# Side-chain substitutions in a minibinder against a putative bacterial acetyltransferase

The site on this putative bacterial acetyltransferase posed a mixed chemical problem. Aspartates and glutamates, which are costly to shield from water without a polar partner, lay beside tyrosine and proline rings that offer nonpolar surface. A binder had to accommodate both.

Target sequence: MQIREANIKDSEGIKSLHLQAFDDSEAKLVSDLAVNLLHEKSTIKIISLVAIYKDTVIGHVTFSPVFLDSTGKHFGYILAPLAVLPAHQNQGAGSKIVKHGLDTISSLGAFIVFVYGDPQYYSRFGFKKEPAQNFTPPYVLEYPEGWQAMKLNSAVFPEGSRLTCVNSLNDPQLW

Starting binder sequence: QEELTPEERRRRLRNAVASFGWNIWKALKRERAAARERDGSADSPDVRAVERLMALFKAHREAMLALVDQ

The predicted pose of the binder on its target:
Amino acid sequence: MQIREANIKDSEGIKSLHLQAFDDSEAKLVSDLAVNLLHEKSTIKIISLVAIYKDTVIGHVTFSPVFLDSTGKHFGYILAPLAVLPAHQNQGAGSKIVKHGLDTISSLGAFIVFVYGDPQYYSRFGFKKEPAQNFTPPYVLEYPEGWQAMKLNSAVFPEGSRLTCVNSLNDPQLW
Amino acid sequence: QEELTPEERRRRLRNAVASFGWNIWKALKRERAAARERDGSADSPDVRAVERLMALFKAHREAMLALVDQ
Repeated sequence: MQIREANIKDSEGIKSLHLQAFDDSEAKLVSDLAVNLLHEKSTIKIISLVAIYKDTVIGHVTFSPVFLDSTGKHFGYILAPLAVLPAHQNQGAGSKIVKHGLDTISSLGAFIVFVYGDPQYYSRFGFKKEPAQNFTPPYVLEYPEGWQAMKLNSAVFPEGSRLTCVNSLNDPQLW
Repeated sequence: QEELTPEERRRRLRNAVASFGWNIWKALKRERAAARERDGSADSPDVRAVERLMALFKAHREAMLALVDQ
């Protein structure tokens, strides 16, 4: 299994992966998000990673920049989306691609990473509710208990703020 | 081998309850979407039935998490 940065040629593989990994109610929404983020222009680089096995995209994750609404300053990243082919789930592929992405943004000097997802799944990486609780996502969350973060260093952080994300995440259905 | 403190055990229970709730919520959203597609409407008896279950779930999830935090 090889993990590398995604490029535009991976668009169909990434789309197919997300359509297979999610149910019909979310498959299109998440696949569109993944492809939109791949094509999105951003002054802070969006990190898009694929896991490749036998020339097939079996995993994909995107980390995109998050900004403090009050100042417009880059604050950290948000992990969304993440998919692993059902046949490769529970074999460590998801953990490996997420860990690779966390190492990448940490090497870029990121202070914090957010996720909106299953608390049990993401807790294995160190995501917790407490670091996220005073940082408001751009839209009201349907399931607030899924809002989590992980500090990547010991920097002093603002007490709280509303956050903004890149344009592809400006869809209330994602929250 | 005592690797977990009482606080760590409580955190794990809270995560389990939250994770269980996350998965139920996603399942209810899938059922609502399926009912909407099947009925060709965002408002039908089947859609309303699923939405009532979603509302009951929201009311109970907060109570369950509050009990864990006691």

The 70-residue binder met the target mainly through its first helix, with further contacts from its second, and served as the first lead. All structures and outcomes were computed rather than measured, so every effect on binding should be read as a prediction.

## 1. L65V

Binder Leu65, in the second helix, rested against target Glu145. With L65V, predicted binding was essentially unchanged, and the starting design remained the current lead. The shorter valine only grazed Glu145, while binder Arg61 settled against that glutamate and may have compensated.

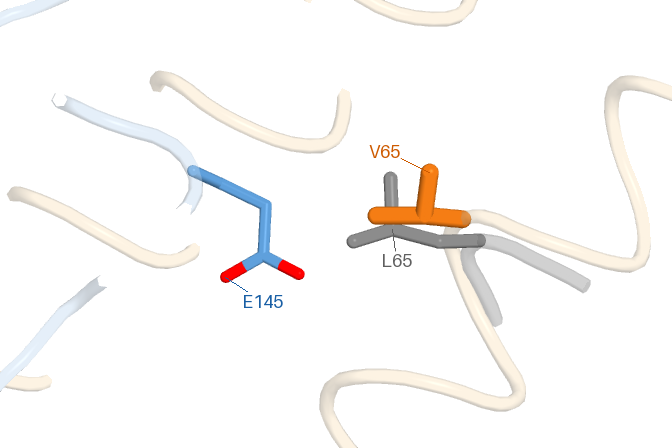
L65V is shown near target Glu145, with the old side chain in gray, the new one in orange and the target's residues in blue. Throughout, dashed lines are the polar contacts of just the one model drawn; the text goes by what most predictions agree on, which may be fewer bonds.

## 2. K26R

Binder Lys26, in the first helix, formed a salt bridge with target Glu26. The calculation was indifferent to K26R, and the substitution was not kept. Arginine made the same salt bridge, suggesting that either cation could serve.

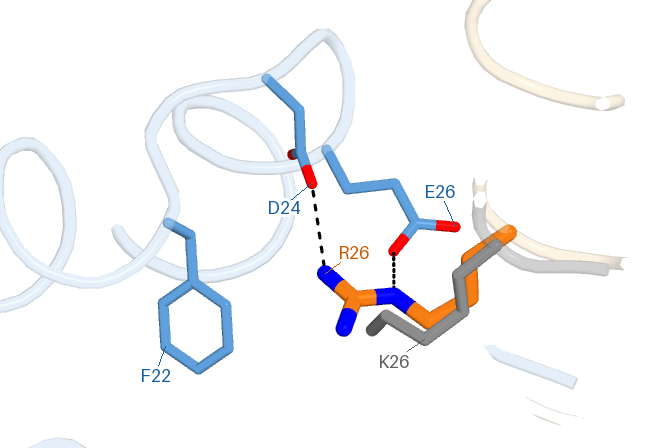
K26R is shown with target Phe22, Asp24 and Glu26.

## 3. N15L and W25F

In the binder's first helix, Asn15 lightly brushed target Pro119, Gln120 and Ser123, while Trp25 lay against target Glu142 and Tyr143. The mutant was expected to be a stronger binder and became the current lead.

Leu15 fitted against Pro119 and Ser123, and Phe25 retained the tryptophan's partners. Binder Arg32 replaced Lys29 in a salt bridge with target Glu142, and Lys29 hydrogen-bonded to the backbone of target Gln173. Binder Asn23 lost its hydrogen bond to target Asp118. Leucine plausibly covered the nonpolar proline ring better, although neither substitution was tested alone.

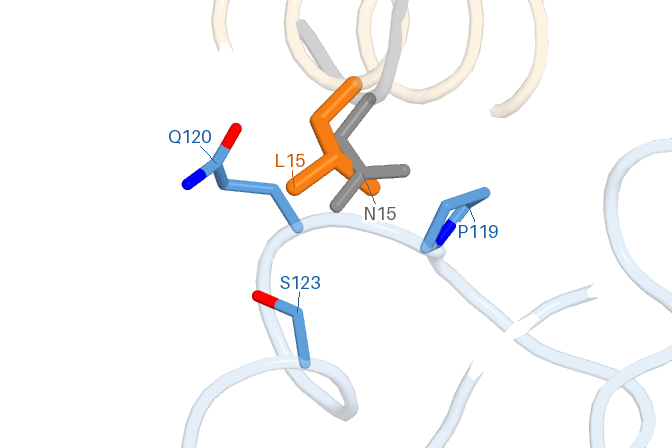
N15L is shown with target Pro119, Gln120 and Ser123.

## 4. S19M and R61Q

Binder Ser19, in the first helix, hydrogen-bonded to target Asp118 and contacted Gln120. Binder Arg61 lay along target Tyr143 and Glu145, forming a salt bridge with the latter. By the model, this mutant was less likely to bind, and it was set aside.

Met19 kept only the Gln120 contact, and Gln61 hydrogen-bonded to Tyr143 but left Glu145. Binder Trp22 also lost contact with target Tyr116 and Gly146. Removing polar partners from two carboxylates may have contributed, as may the looser seating of the tryptophan.

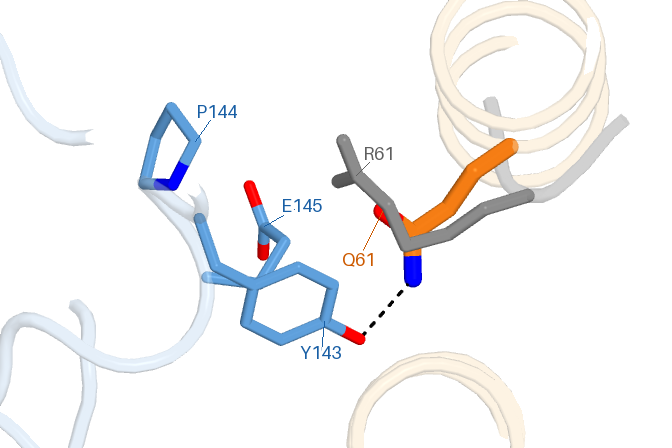
R61Q is shown with target Tyr143, Pro144 and Glu145.

## 5. L15H and W22Q

Binder Leu15 covered target Pro119 and Ser123. Binder Trp22, midway along the first helix, nestled among target Tyr116, Gly117, Asp118, Pro119, Tyr143 and Gly146, and hydrogen-bonded to the Tyr143 backbone. The calculation strongly disfavored the mutant, so the current lead stood.

No reliable bound arrangement emerged. Glutamine probably could not fill the space of the broad indole ring, though the more polar histidine may have added to the loss.

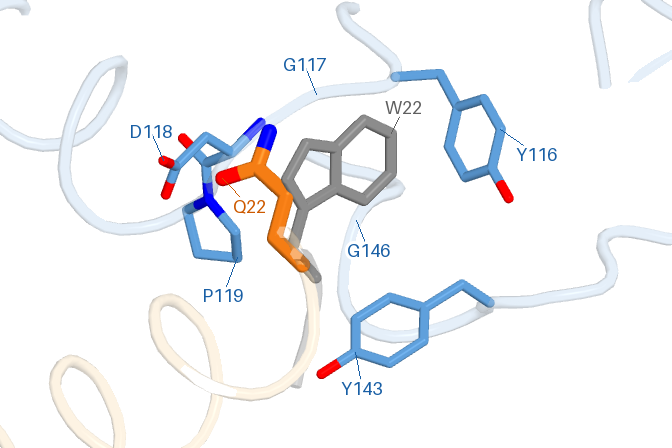
W22Q is shown with the mutant laid onto the earlier design's pose, among target residues including Tyr116, Pro119 and Tyr143.

## 6. L15D and K29S

These substitutions replaced binder Leu15, which met target Pro119 and Ser123, and binder Lys29, which reached from the first helix to the backbone of target Gln173. The mutant was expected to be a much weaker binder and was dropped.

Asp15 left Pro119 and only skimmed Gln120 and Ser123, while Ser29 found no lasting partner. Trading a nonpolar group for a carboxylate and removing a cation both seemed ill suited to this acidic surface, but their effects could not be separated.

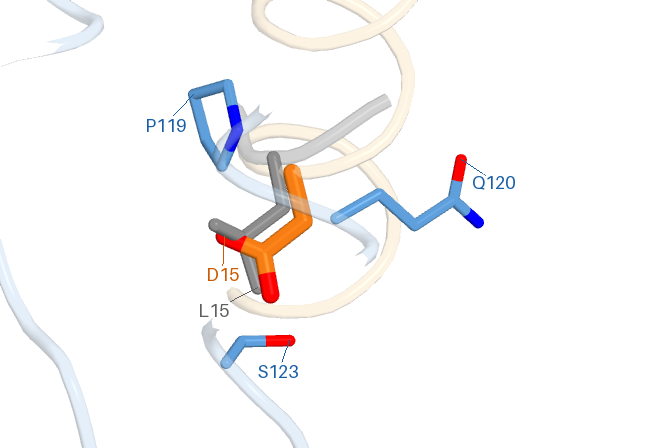
L15D is shown with target Pro119, Gln120 and Ser123.

## 7. A18V and R61W

Binder Ala18, in the first helix, touched target Pro119 and made a backbone hydrogen bond with Tyr143. Binder Arg61 contacted Tyr143 and paired with target Glu145. The calculation disfavored the combination, and it was not carried forward.

Val18 kept the alanine's contacts and added Glu145. Trp61 hydrogen-bonded to Tyr143 but gave up the salt bridge, which passed to binder Arg14, and binder Phe25 lost contact with target Glu142. The bulky indole may have disturbed the fit, or the β-branched valine may have suited the helix poorly.

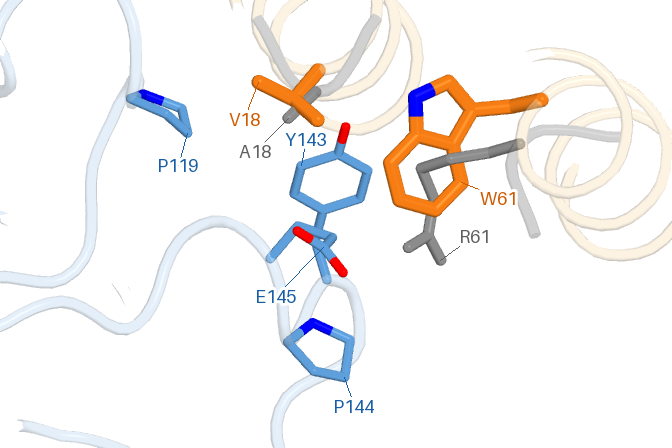
A18V and R61W are shown with target Pro119, Tyr143, Pro144 and Glu145.

## 8. S19D and F25L

Binder Ser19 hydrogen-bonded to target Asp118 and sat against Gln120, while binder Phe25 covered target Glu142 and Tyr143. This mutant was far less likely to bind, by the model, and the current lead was retained.

The complex could not be modeled with confidence. A carboxylate at position 19 would probably repel Asp118, and leucine would lack the flat aromatic face that had met Tyr143. Either could have contributed.

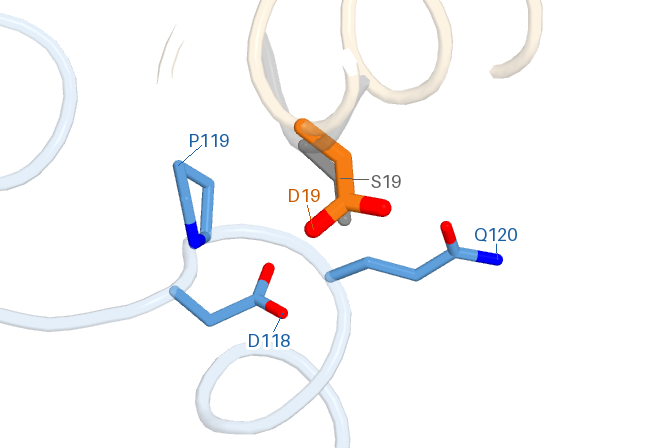
S19D is shown with target Asp118, Pro119 and Gln120.

## 9. K26Q and R61M

Binder Lys26 and Arg61 formed salt bridges with target Glu26 and Glu145, respectively, and Arg61 also leaned on Tyr143. Predicted binding stayed about level, and neither substitution was adopted.

Gln26 and Met61 kept only faint contact with Glu26 and Tyr143, respectively, and binder Lys29 lost its bond to target Gln173. However, binder Arg14 paired with Glu145, despite approaching the like-charged target Lys129, and binder Asn23 regained its bond to target Asp118. The original salt bridges thus appeared replaceable.

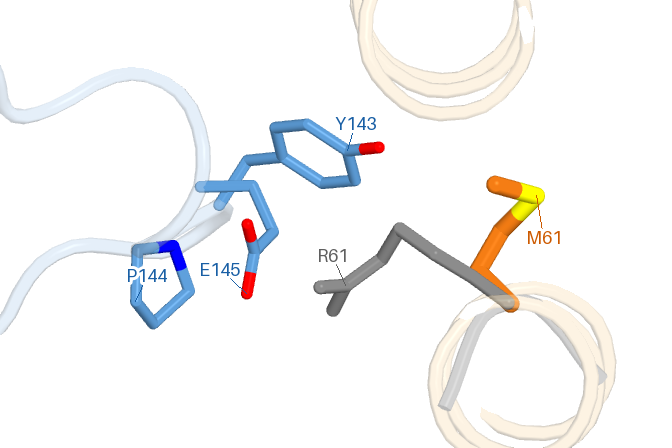
R61M is shown with target Tyr143, Pro144 and Glu145.

## 10. A18L

Binder Ala18 presented only a methyl group to target Pro119, alongside its backbone hydrogen bond with Tyr143. The calculation favored A18L, and this mutant became the current lead.

Leu18 preserved both interactions and extended to target Glu145. Binder Leu15 gained contact with target Gln120, and binder Arg30 formed a salt bridge with target Asp23, while Trp22 and Leu65 gave up contact with Pro119 and Glu145, respectively. Leucine probably filled spare room between those two residues. Valine had reached them too, but its accompanying R61W prevented a direct comparison.

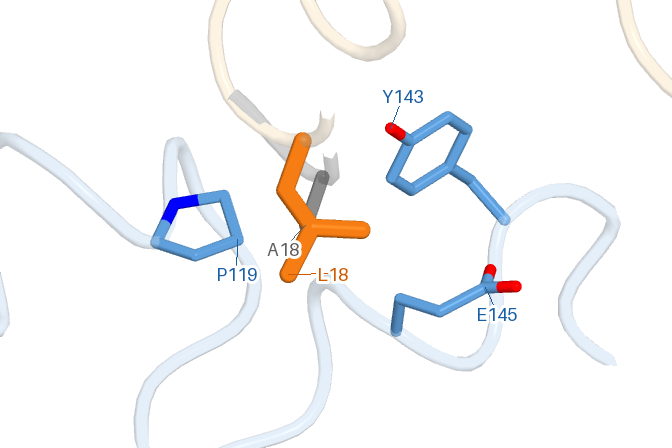
A18L is shown with target Pro119, Tyr143 and Glu145.

## 11. F57N and H60T

Binder Phe57 and His60, both in the second helix, had no persistent contact with the target in the current lead. The mutant was more likely to bind, by the model, and both substitutions were carried forward. Asn57 made only glancing contact with target Tyr143, and Thr60 made no stable contact, so the interface did not explain the gain.

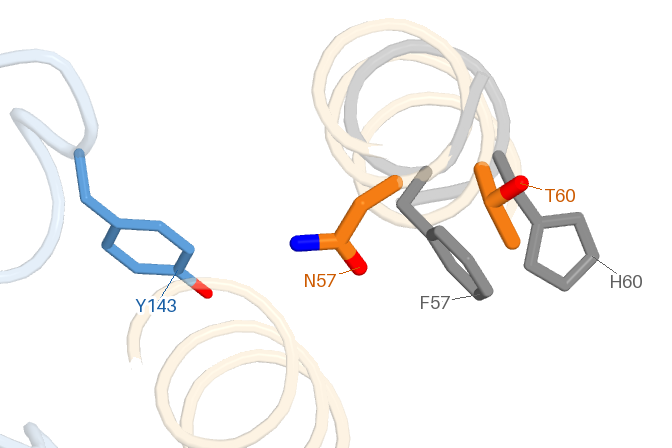
F57N and H60T are shown with target Tyr143.

## 12. S19H and F25V

Binder Ser19 now hydrogen-bonded to both target Asp118 and Gln120, and binder Phe25 still lay against target Glu142 and Tyr143. The mutant was expected to be a weaker binder and was not kept.

His19 maintained both hydrogen bonds, and Val25 touched the same partners as phenylalanine. Elsewhere, binder Lys29 lost its bond to target Gln173, binder Arg30 lost its salt bridge with target Glu26, and binder Glu62 approached the like-charged target Glu145. A larger residue at 19 and a smaller one at 25 may have shifted the helix.

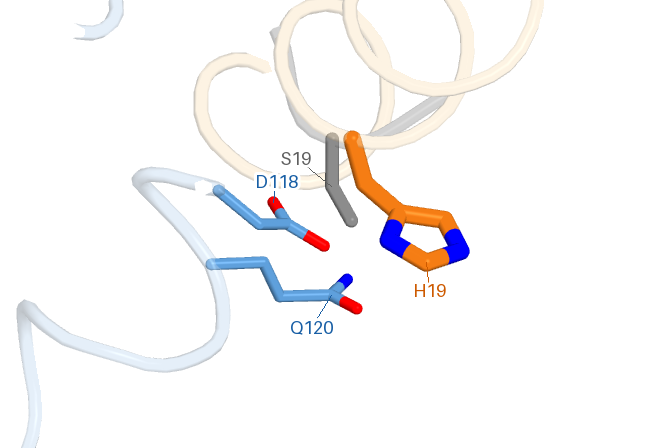
S19H is shown with target Asp118 and Gln120.

## 13. W22Q and R32H

Binder Trp22 sat among target Tyr116, Gly117, Asp118, Tyr143 and Gly146, while binder Arg32, farther along the first helix, formed a salt bridge with target Glu142. The calculation heavily disfavored this mutant, leaving the current lead in place.

The model found no dependable placement for the binder. Histidine, shorter and mostly neutral, would be a poor partner for Glu142, but the similar result in mutant 5 pointed toward loss of the indole.

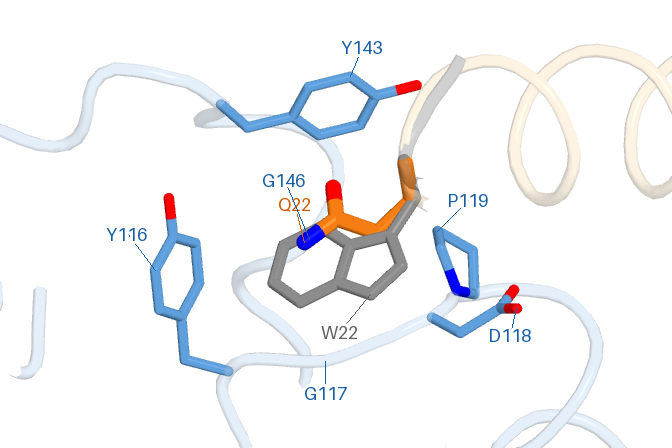
W22Q is shown with the mutant laid onto the earlier design's pose, near target residues including Tyr116, Asp118 and Tyr143.

## 14. K29T

Binder Lys29 hydrogen-bonded to the backbone of target Gln173. K29T alone made the design much less likely to bind, by the model, and was rejected.

The binder adopted a different pose, with Thr29 against target Tyr143. Because mutant 9 had lost the Gln173 bond without penalty, that bond was probably not the whole explanation. Lysine's length and positive charge near the acidic surface may have mattered more, consistent with the result when serine occupied this position.

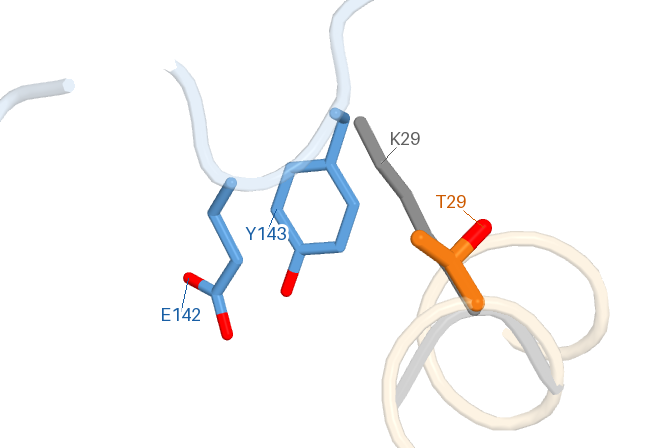
K29T is shown with the old binder laid onto the new pose, beside target Glu142 and Tyr143.

## 15. W22N and R61L

Binder Trp22 spanned the target's Tyr116 to Asp118 stretch, Tyr143 and Gly146, while binder Arg61 contacted Tyr143 and paired with Glu145. The mutant was expected to be a far weaker binder and was discarded.

Its bound position could not be established. Since nonpolar methionine had been tolerated at 61 in mutant 9, the likelier cause was replacing tryptophan with a small amide.

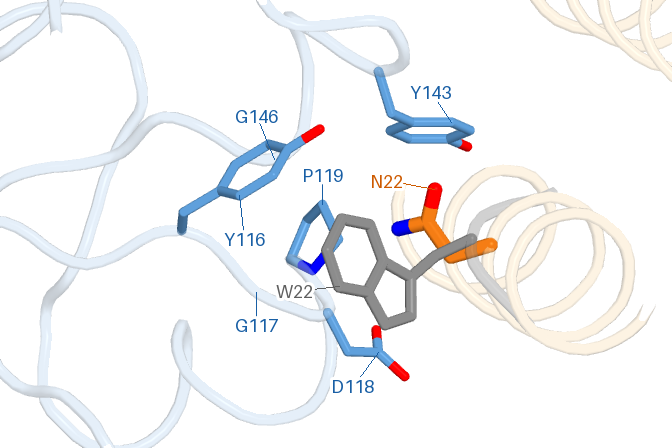
W22N is shown with the mutant laid onto the earlier design's pose, among target residues including Tyr116, Tyr143 and Gly146.

## 16. G21K

Binder Gly21, in the first helix, scarcely reached target Tyr143. G21K left predicted binding about the same and was not retained. Lys21 lay against the tyrosine, and binder Arg61 added close contact with target Glu145, so there was apparently room for a side chain but little to gain from this one.

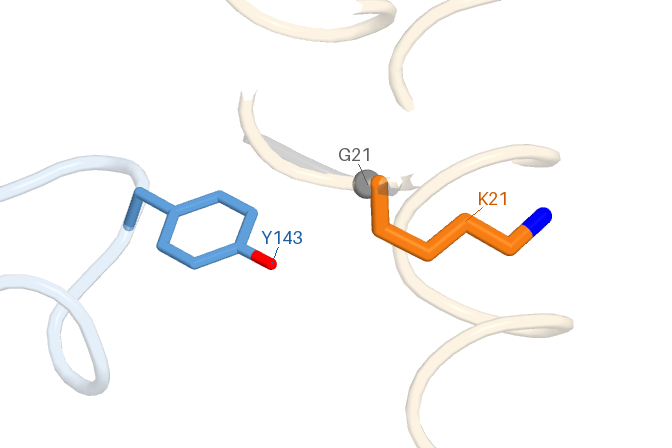
G21K is shown with target Tyr143.

## The best design

Mutant 11 was best overall, carrying N15L, A18L, W25F, F57N and H60T. Its interface was modeled with confidence, and it was expected to be a much stronger binder than the starting design.

Final binder sequence: QEELTPEERRRRLRLAVLSFGWNIFKALKRERAAARERDGSADSPDVRAVERLMALNKATREAMLALVDQ

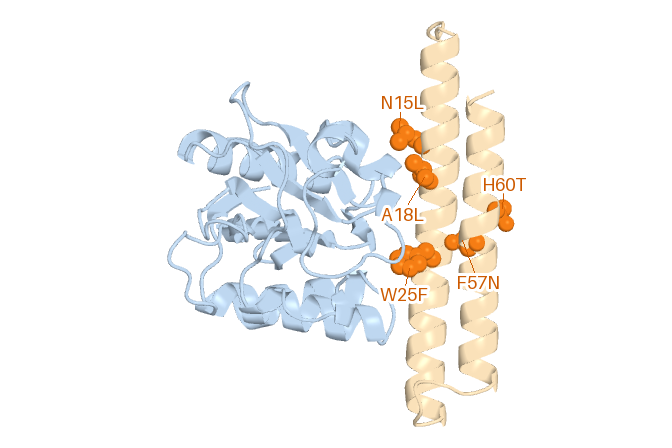
The final complex is shown with the target in pale blue, the binder in pale orange and the side chains that differ from the start as orange spheres.

## What this target wants from a binder

The predictions favored a first helix with Trp22 seated between the target's Tyr116 and Tyr143 regions, and leucines at binder positions 15 and 18 covering target Pro119. The best design also placed an aromatic Phe25 against target Tyr143 and a small hydroxyl, Ser19, beside target Asp118 and Gln120. Apart from Leu18, these preferences rested on paired substitutions.

Around this core, the predictions favored long cationic side chains, most clearly binder Lys29. Binder Arg30 and Arg32 also paired with target carboxylates, whereas the salt bridges from positions 26 and 61 appeared replaceable. Asn57 and Thr60 were favored together for reasons that remained unclear.

The calculations argued against a short residue at binder position 29 and, with the caution due to paired changes, against amides at 22, aspartate or histidine at 15, acidic or larger residues at 19, and aliphatic residues at 25.